Scientist: How can a binder grip a β-sheet surface where greasy side chains lie among charged ones that prefer water? The target is a DUF3617 family protein from Alphaproteobacteria.

Target: MTVLGTITRTLGVVATLSAMALLPVLPSYAANEDIFLQCDGEVHSRLLAFTDGQLETEESGPADRRLHIQIRNTKRAVVMDHPSGEVLFGASQCKLSKLKVACEVDDGDKSRQMFISRTSGNAMFEGYSQTSGEKSTLVVESYACIKEDREPLF

Starting binder: MKNILRFLKPLLKFVKKLMKKLPDDEEKEKIKEKYDKLKEMYDEVDDSDGFGFSNFDFNKDMKMAFEMIDKMDELIKLVNKVLKKRR

Modelled complex:
């Protein structure tokens, strides 16, 4: 008899497994240096259209805008609009240095640049688009970025 | 800065052509003054852009960008006033 005695011996084996389970040196999650920034700023856009010796102009703003920035392993940055989640710059479009993050996309008719100071958290965004041969839009924005605390759920 | 220059270039061309059609009066002289200042800023930035993307100076270049936008807004306001009078 034996069922309780067998469970007790099994618990002794579990104690041995407990010592073995404490040995694995797992990769440190501290080496995963993800930084999350929240950037708050203002958008002011301007549109110009030139037709037959005429100039049409429109302005919109100022309007509040928020960006989220994820920096992975101190090497790659992703810039996203909040709350839409639209990716403005993917990881391959941004370069990090010790003092700044610099991002750029240029596909001819649309172009955008962003610069983020790693020392002050100040940032600037510049966007250009040409919606037709005669219309273009400029956006210039300034941001204040702060570091977010994000605790892992798991 | 390249996006600001790309936006300003057709505006500067348009205003230059407009000034040739305006009578030599006080309104034209005000437009010319704003055009000349903005063109000077444009040329200064265009000449320095060769150091590229990573040379952005947050104190100087942010200030210049917003000053160019302010000068552009001043110029557009004068131009629109003249165009509305002469339609």
């Amino acid at each position: 008899m034996t069922v309780l005695g067998t469970i007790t011996r099994t618990l002794g084996v579990v104690a041995t497994l407990s010592a073995m389970a404490l040995l694995p040196v797992l990769p440190s999650y501290a080496a995963n240096e993800d930084i999350f920034l929240q950037c708050d700023g203002e958008v002011h856009s301007r549109l110009l259209a030139f037709t037959d010796g005429q100039l049409e102009t429109e302005e919109s703003g100022p309007a509040d805008r928020r960006l989220h920035i994820q920096i992975r392993n101190t090497k790659r940055a992703v810039v996203m609009d909040h709350p839409s989640g639209e990716v403005l710059f993917g990881a391959s479009q941004c370069k990090l240095s010790k003092l700044k993050v610099a991002c750029e996309v240029d596909d001819g008719d649309k172009s955008r640049q962003m610069f983020i100071s790693r020392t002050s958290g100040n940032a600037m965004f510049e966007g250009y688009s040409q919606t037709s041969g005669e219309k273009s839009t400029l956006v210039v924005e300034s941001y204040a970025c702060i570091k977010e605390d994000r605790e892992p759920l798991f | 800065m390249k996006n600001i220059l790309r936006f300003l270039k057709p505006l500067l061309k348009f205003v230059k052509k407009l000034m040739k059609k305006l009578p030599d009066d006080e309104e034209k002289e005000k437009i010319k003054e704003k055009y000349d200042k903005l063109k000077e800023m444009y040329d200064e930035v265009d000449d320095s852009d060769g150091f590229g993307f990573s040379n952005f100076d947050f104190n100087k270049d942010m200030k210049m960008a917003f000053e160019m936008i302010d000068k552009m807004d001043e110029l557009i306001k004068l131009v629109n006033k003249v165009l509305k009078k002469r339609r």

Colleague: Every structure and binding outcome here is computed, not measured. Mutated residues are the binder's, and the partners they touch are the target's.

Scientist: Take Phe58 to Tyr and Arg87 to Lys. Loop residue Phe58 rests on Phe115, Ile116 and Ser117; Arg87 hydrogen-bonds to Gln54.

Colleague: Predicted binding is weaker. Tyr58 additionally reaches Asn122 and Ala123, but Lys87 has no lasting partner. The lost bond or a partly buried hydroxyl could be responsible.

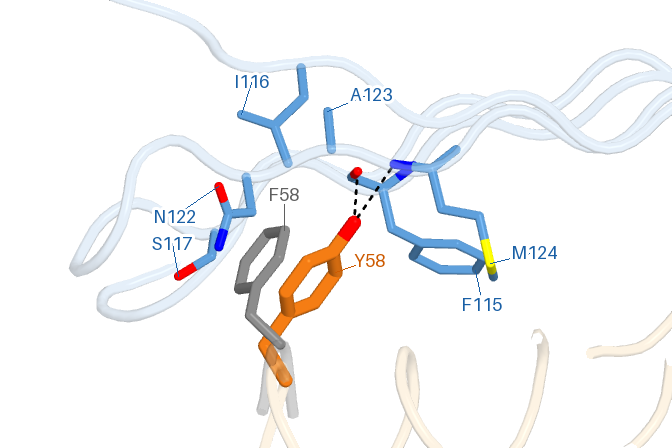
Phe58 to Tyr near Phe115 and Asn122, with the old side chain gray, the new orange and target residues blue. Throughout, dashed lines are the polar contacts of just the one model drawn; some don't hold up in repeat predictions, and the text doesn't count them.

Scientist: What about Lys2 to Asn and Arg6 to Val? Both form salt bridges with Asp106, and Lys2 also with Glu104.

Colleague: The modelled interaction hardly changes, so the start remains the running best. Asn2 grazes Glu126 and Val6 stays against Tyr128, suggesting those bridges add little.

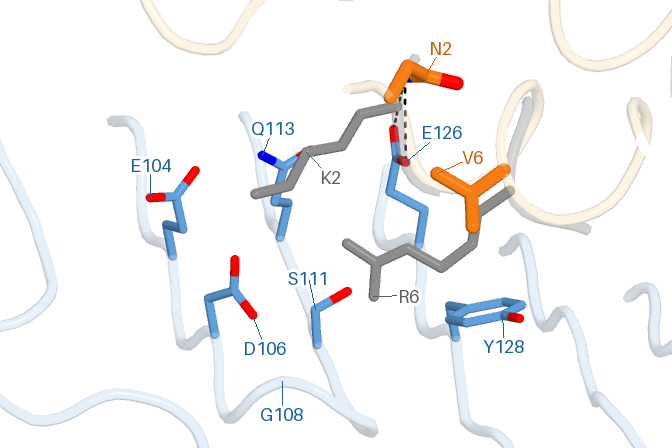
Lys2 to Asn and Arg6 to Val near Glu104, Asp106 and Tyr128.

Scientist: And Ile4 to Arg with Asp73 to Glu? Ile4, in helix 1, contacts Glu126, Leu138 and Val140; Asp73, in helix 3, pairs with Arg46.

Colleague: This is predicted to impair binding greatly. Glu73 keeps the bridge, but Arg4 only brushes Gln113 and the binder shifts. Charge probably suits the Leu138 and Val140 patch poorly.

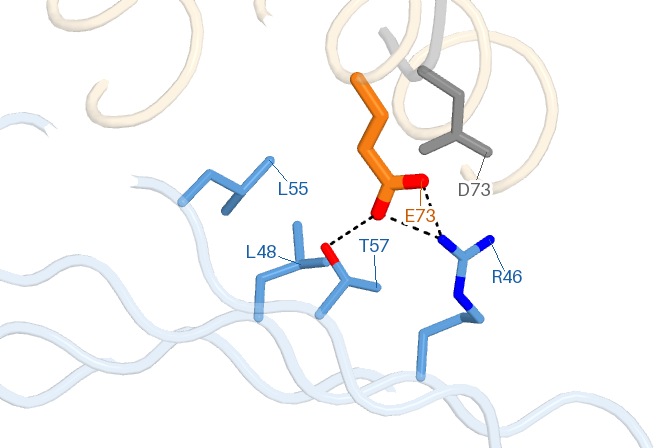
Asp73 to Glu near Arg46, Leu55 and Thr57.

Scientist: Next come Lys2 to Ser and Asn3 to Ser. Lys2 has its salt bridges; Asn3 hydrogen-bonds to Ser111 and Glu126.

Colleague: The modelled interaction gets stronger, making this the running best. Ser2 bonds to Glu126, and Ser3 adds bonds to Gln113 and the backbones of Ser111 and Tyr128. Smaller side chains may let the binder's tip settle against the strands.

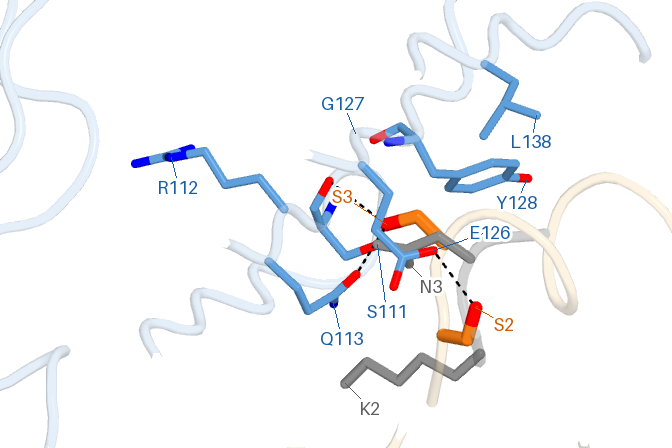
Lys2 to Ser and Asn3 to Ser near Ser111, Gln113 and Glu126.

Scientist: From there, Phe53 to His and Asp73 to Phe? Loop residue Phe53 lies on Lys95 and Ala102; Asp73 bridges to Arg46 near like-charged Glu59.

Colleague: Predicted binding stays level, and neither is kept. His53 bonds through its backbone to Lys100, while Phe73 meets Leu47, Thr57 and Ser60. Added packing and relieved repulsion may offset the missing bridge.

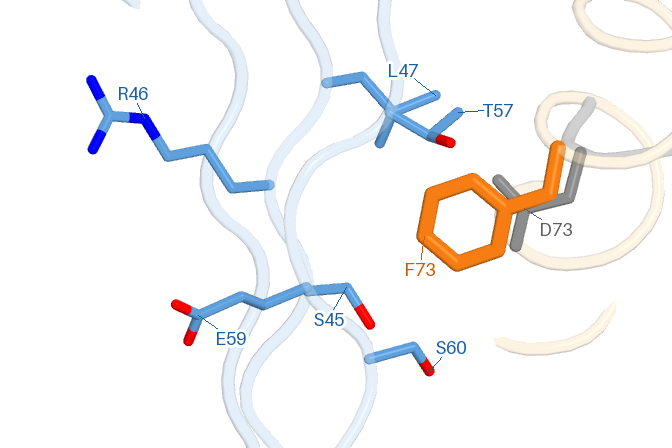
Asp73 to Phe near Arg46, Leu47 and Thr57.

Scientist: How about Phe7 to Ile and Pro10 to Trp, in helix 1? Phe7 spans Arg46 through Leu48, Tyr128, and Ser136 through Leu138; Pro10 touches Phe50.

Colleague: Predicted binding is much weaker. Ile7 retains only Tyr128 and Leu138, and Trp10 lies on Ala49 and Leu55. Isoleucine likely cannot span the strands as the ring does.

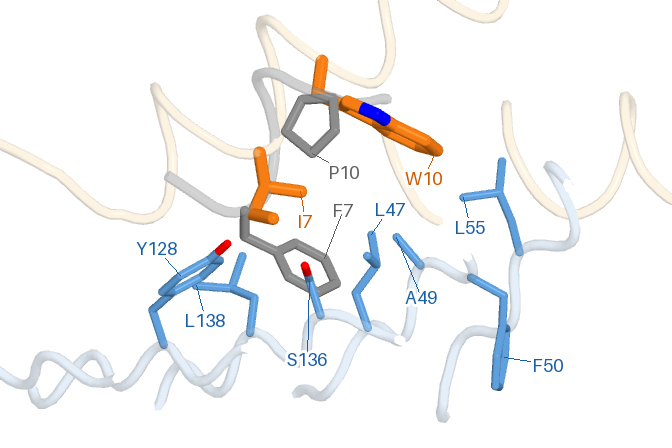
Phe7 to Ile and Pro10 to Trp near Leu55, Tyr128 and Leu138.

Scientist: Consider Ile4 to Tyr and Leu83 to Thr. Ile4 occupies its patch, now backbone-bonded to Glu126; Leu83, in helix 3, touches Gln54.

Colleague: The modelled interaction gets far weaker. The binder shifts, Tyr4 moves to Phe115 and Met124, and Thr83 loses contact. The patch may not accommodate tyrosine's hydroxyl.

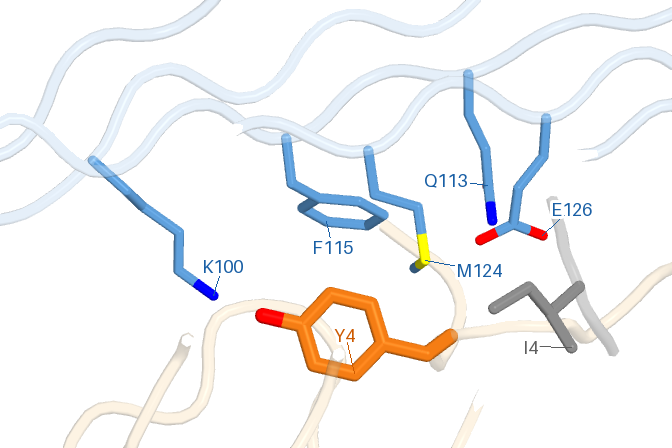
Ile4 to Tyr near Phe115 and Met124.

Scientist: And Phe7 to Ser with Asn80 to Ser? Phe7 spans the strands, while Asn80 skims Leu55 and Thr57.

Colleague: This step is predicted to impair binding severely. No reliable bound arrangement emerges, so contacts cannot explain it, though losing the ring is a plausible cause.

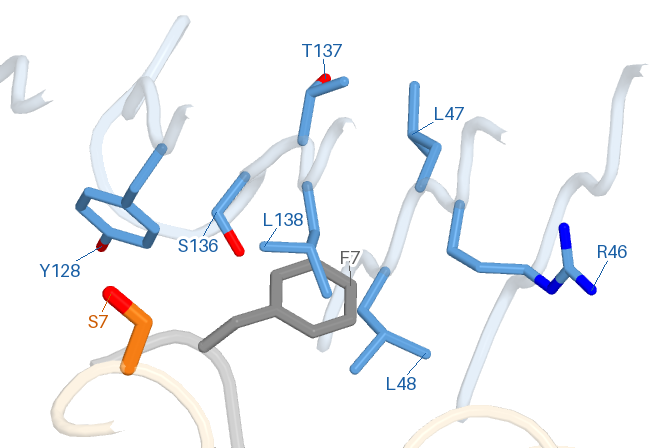
Phe7 to Ser, overlaid on the earlier pose, near Leu48, Tyr128 and Leu138.

Scientist: What of Ile4 to Met and Phe51 to Leu? Ile4 covers Leu138 and Val140; loop residue Phe51 grazes Phe115 and Glu126.

Colleague: Predicted binding is weaker. Leu51 still brushes Phe115, but the binder slides, taking Met4 toward Phe115 and Met124. A flexible chain may anchor helix 1 less well.

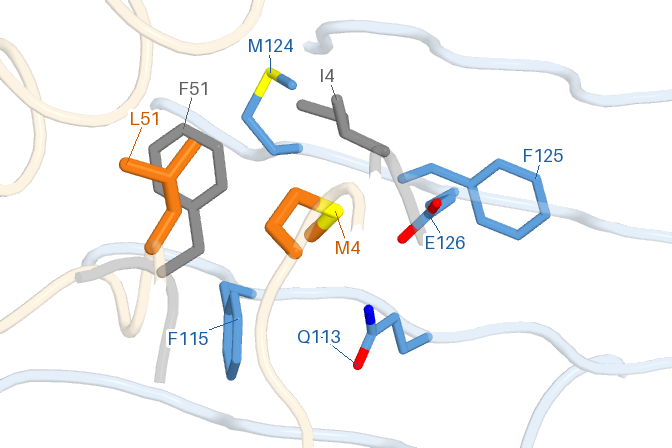
Ile4 to Met and Phe51 to Leu near Phe115, Met124 and Glu126.

Scientist: Then Ile4 to Val, on that same patch, with Pro10 to Arg, beside Phe50?

Colleague: The modelled interaction gets weaker. Arg10 gains bonds to Ser136 and the Gly133 backbone, but the binder shifts and Val4 misses Val140, perhaps because it is too short.

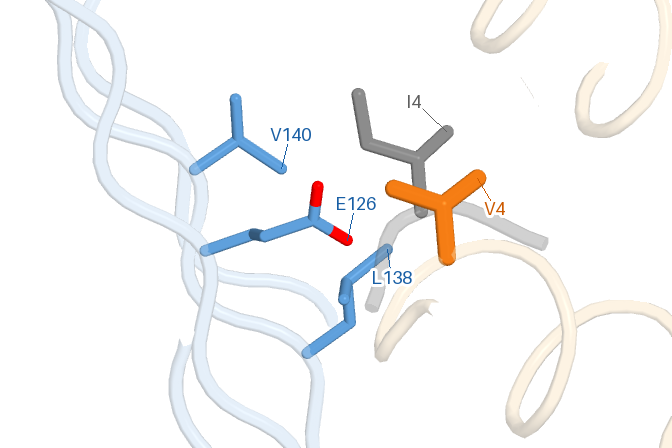
Ile4 to Val near Glu126, Leu138 and Val140.

Scientist: How do Ile4 to Phe and Ala65 to Gln fare? Ile4 lies on Leu138 and Val140, and Ala65, in helix 3, on Met124.

Colleague: Predicted binding is about the same, so the running best stands. Phe4 keeps both partners, and Gln65 adds a bond to Glu126. A nonpolar ring apparently can cover this patch too.

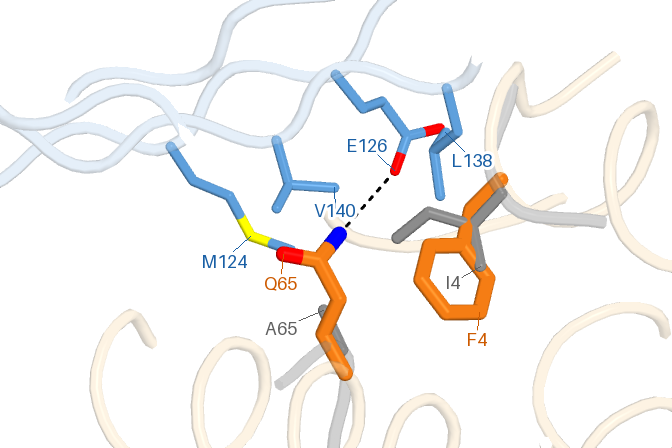
Ile4 to Phe and Ala65 to Gln near Met124, Leu138 and Val140.

Scientist: Take Ser3 to Arg and Ile76 to Trp. Ser3 bonds to Ser111, Gln113, Glu126 and Tyr128; Ile76 rests on Leu55 and Thr57.

Colleague: The modelled interaction is essentially unchanged, and neither carries forward. Arg3 trades backbone bonds for a Glu104 salt bridge; Trp76 leaves Thr57 but bonds to the Gly53 backbone. These exchanges may cancel.

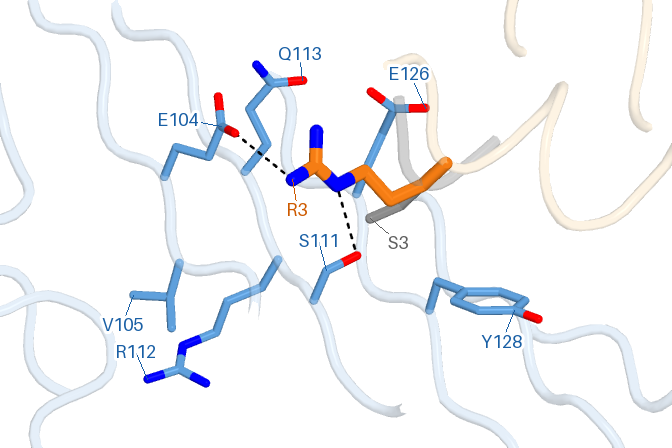
Ser3 to Arg near Glu104, Ser111 and Gln113.

Scientist: And Ile4 to His with Val79 to Trp? Ile4 has its nonpolar patch, while Val79 only just reaches Leu55.

Colleague: The pair is predicted to impair binding. Trp79 lies against Leu55 and bonds to the Gly53 backbone, but His4 moves to Phe115 as the binder shifts. Histidine may be too polar for the patch.

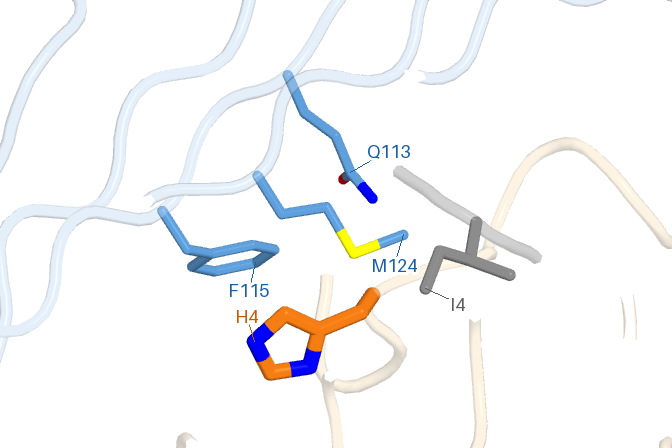
Ile4 to His near Gln113, Phe115 and Met124.

Scientist: What about Phe53 to Met and Leu83 to Gln? Phe53 contacts Lys95 and Ala102, and Leu83 contacts Gln54.

Colleague: Predicted binding is stronger, and both join the running best. Met53 keeps those partners and adds Cys103 and Glu104, while Gln83 skims Gly53. Flexible methionine may follow the strand better, though neither mutation is isolated.

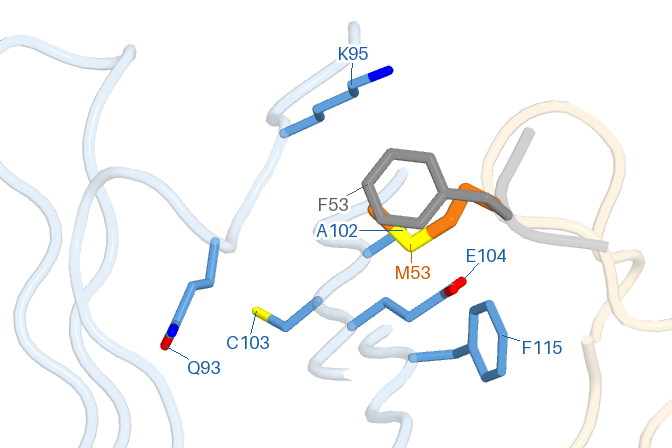
Phe53 to Met near Lys95, Ala102, Cys103 and Glu104.

Scientist: Now Ser2 to Lys and Ile4 to Leu? Both residues bond to Glu126, and Ile4 covers Leu138 and Val140.

Colleague: The modelled interaction gets weaker. Lys2 regains bridges to Glu104 and Asp106, but Leu4 keeps only its backbone bond, and binder Ser3 loses bonds. Leucine's different branching may fit poorly.

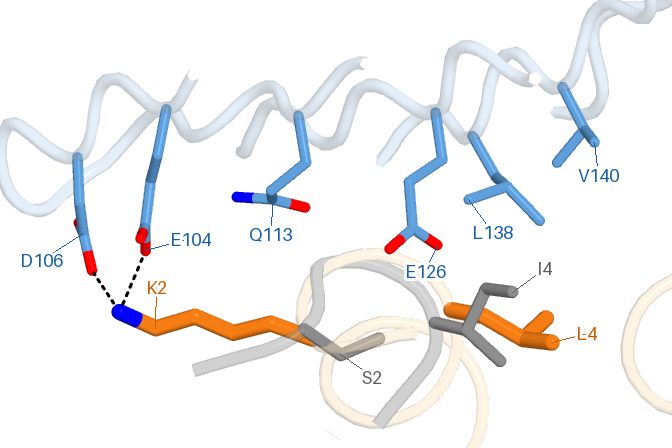
Ser2 to Lys and Ile4 to Leu near Glu104, Asp106, Leu138 and Val140.

Scientist: Which design comes out best overall?

Colleague: The one carrying Lys2 to Ser, Asn3 to Ser, Phe53 to Met and Leu83 to Gln: MSSILRFLKPLLKFVKKLMKKLPDDEEKEKIKEKYDKLKEMYDEVDDSDGFGMSNFDFNKDMKMAFEMIDKMDELIKLVNKVQKKRR

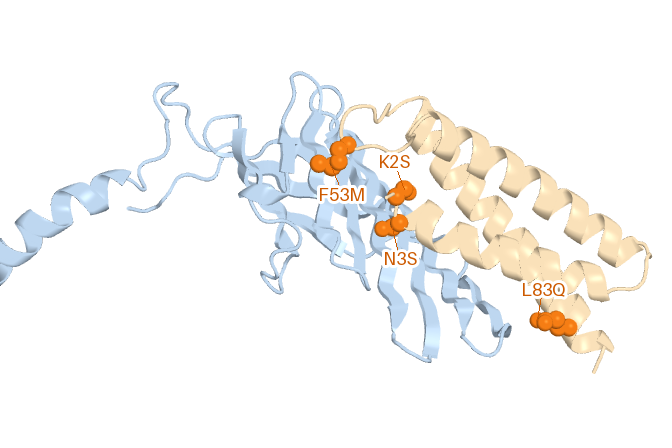
The final complex, with the target pale blue, the binder pale orange and mutated side chains as orange spheres.

Scientist: So what does this target want?

Colleague: Every step pairs mutations, so individual roles are inferred. On the binder, the predictions favor an aromatic Phe7 spanning the strands and a nonpolar residue 4, Ile or perhaps Phe, reaching both target Leu138 and Val140. They favor small hydrogen-bonding serines at 2 and 3, and Met53 together with Gln83. Binder Phe56, Phe58, Met62 and Phe66 add nonpolar cover around target Phe115 and Met124. The predictions argue against shrinking residue 7, making residue 4 polar or too short, or trading its packing for salt bridges.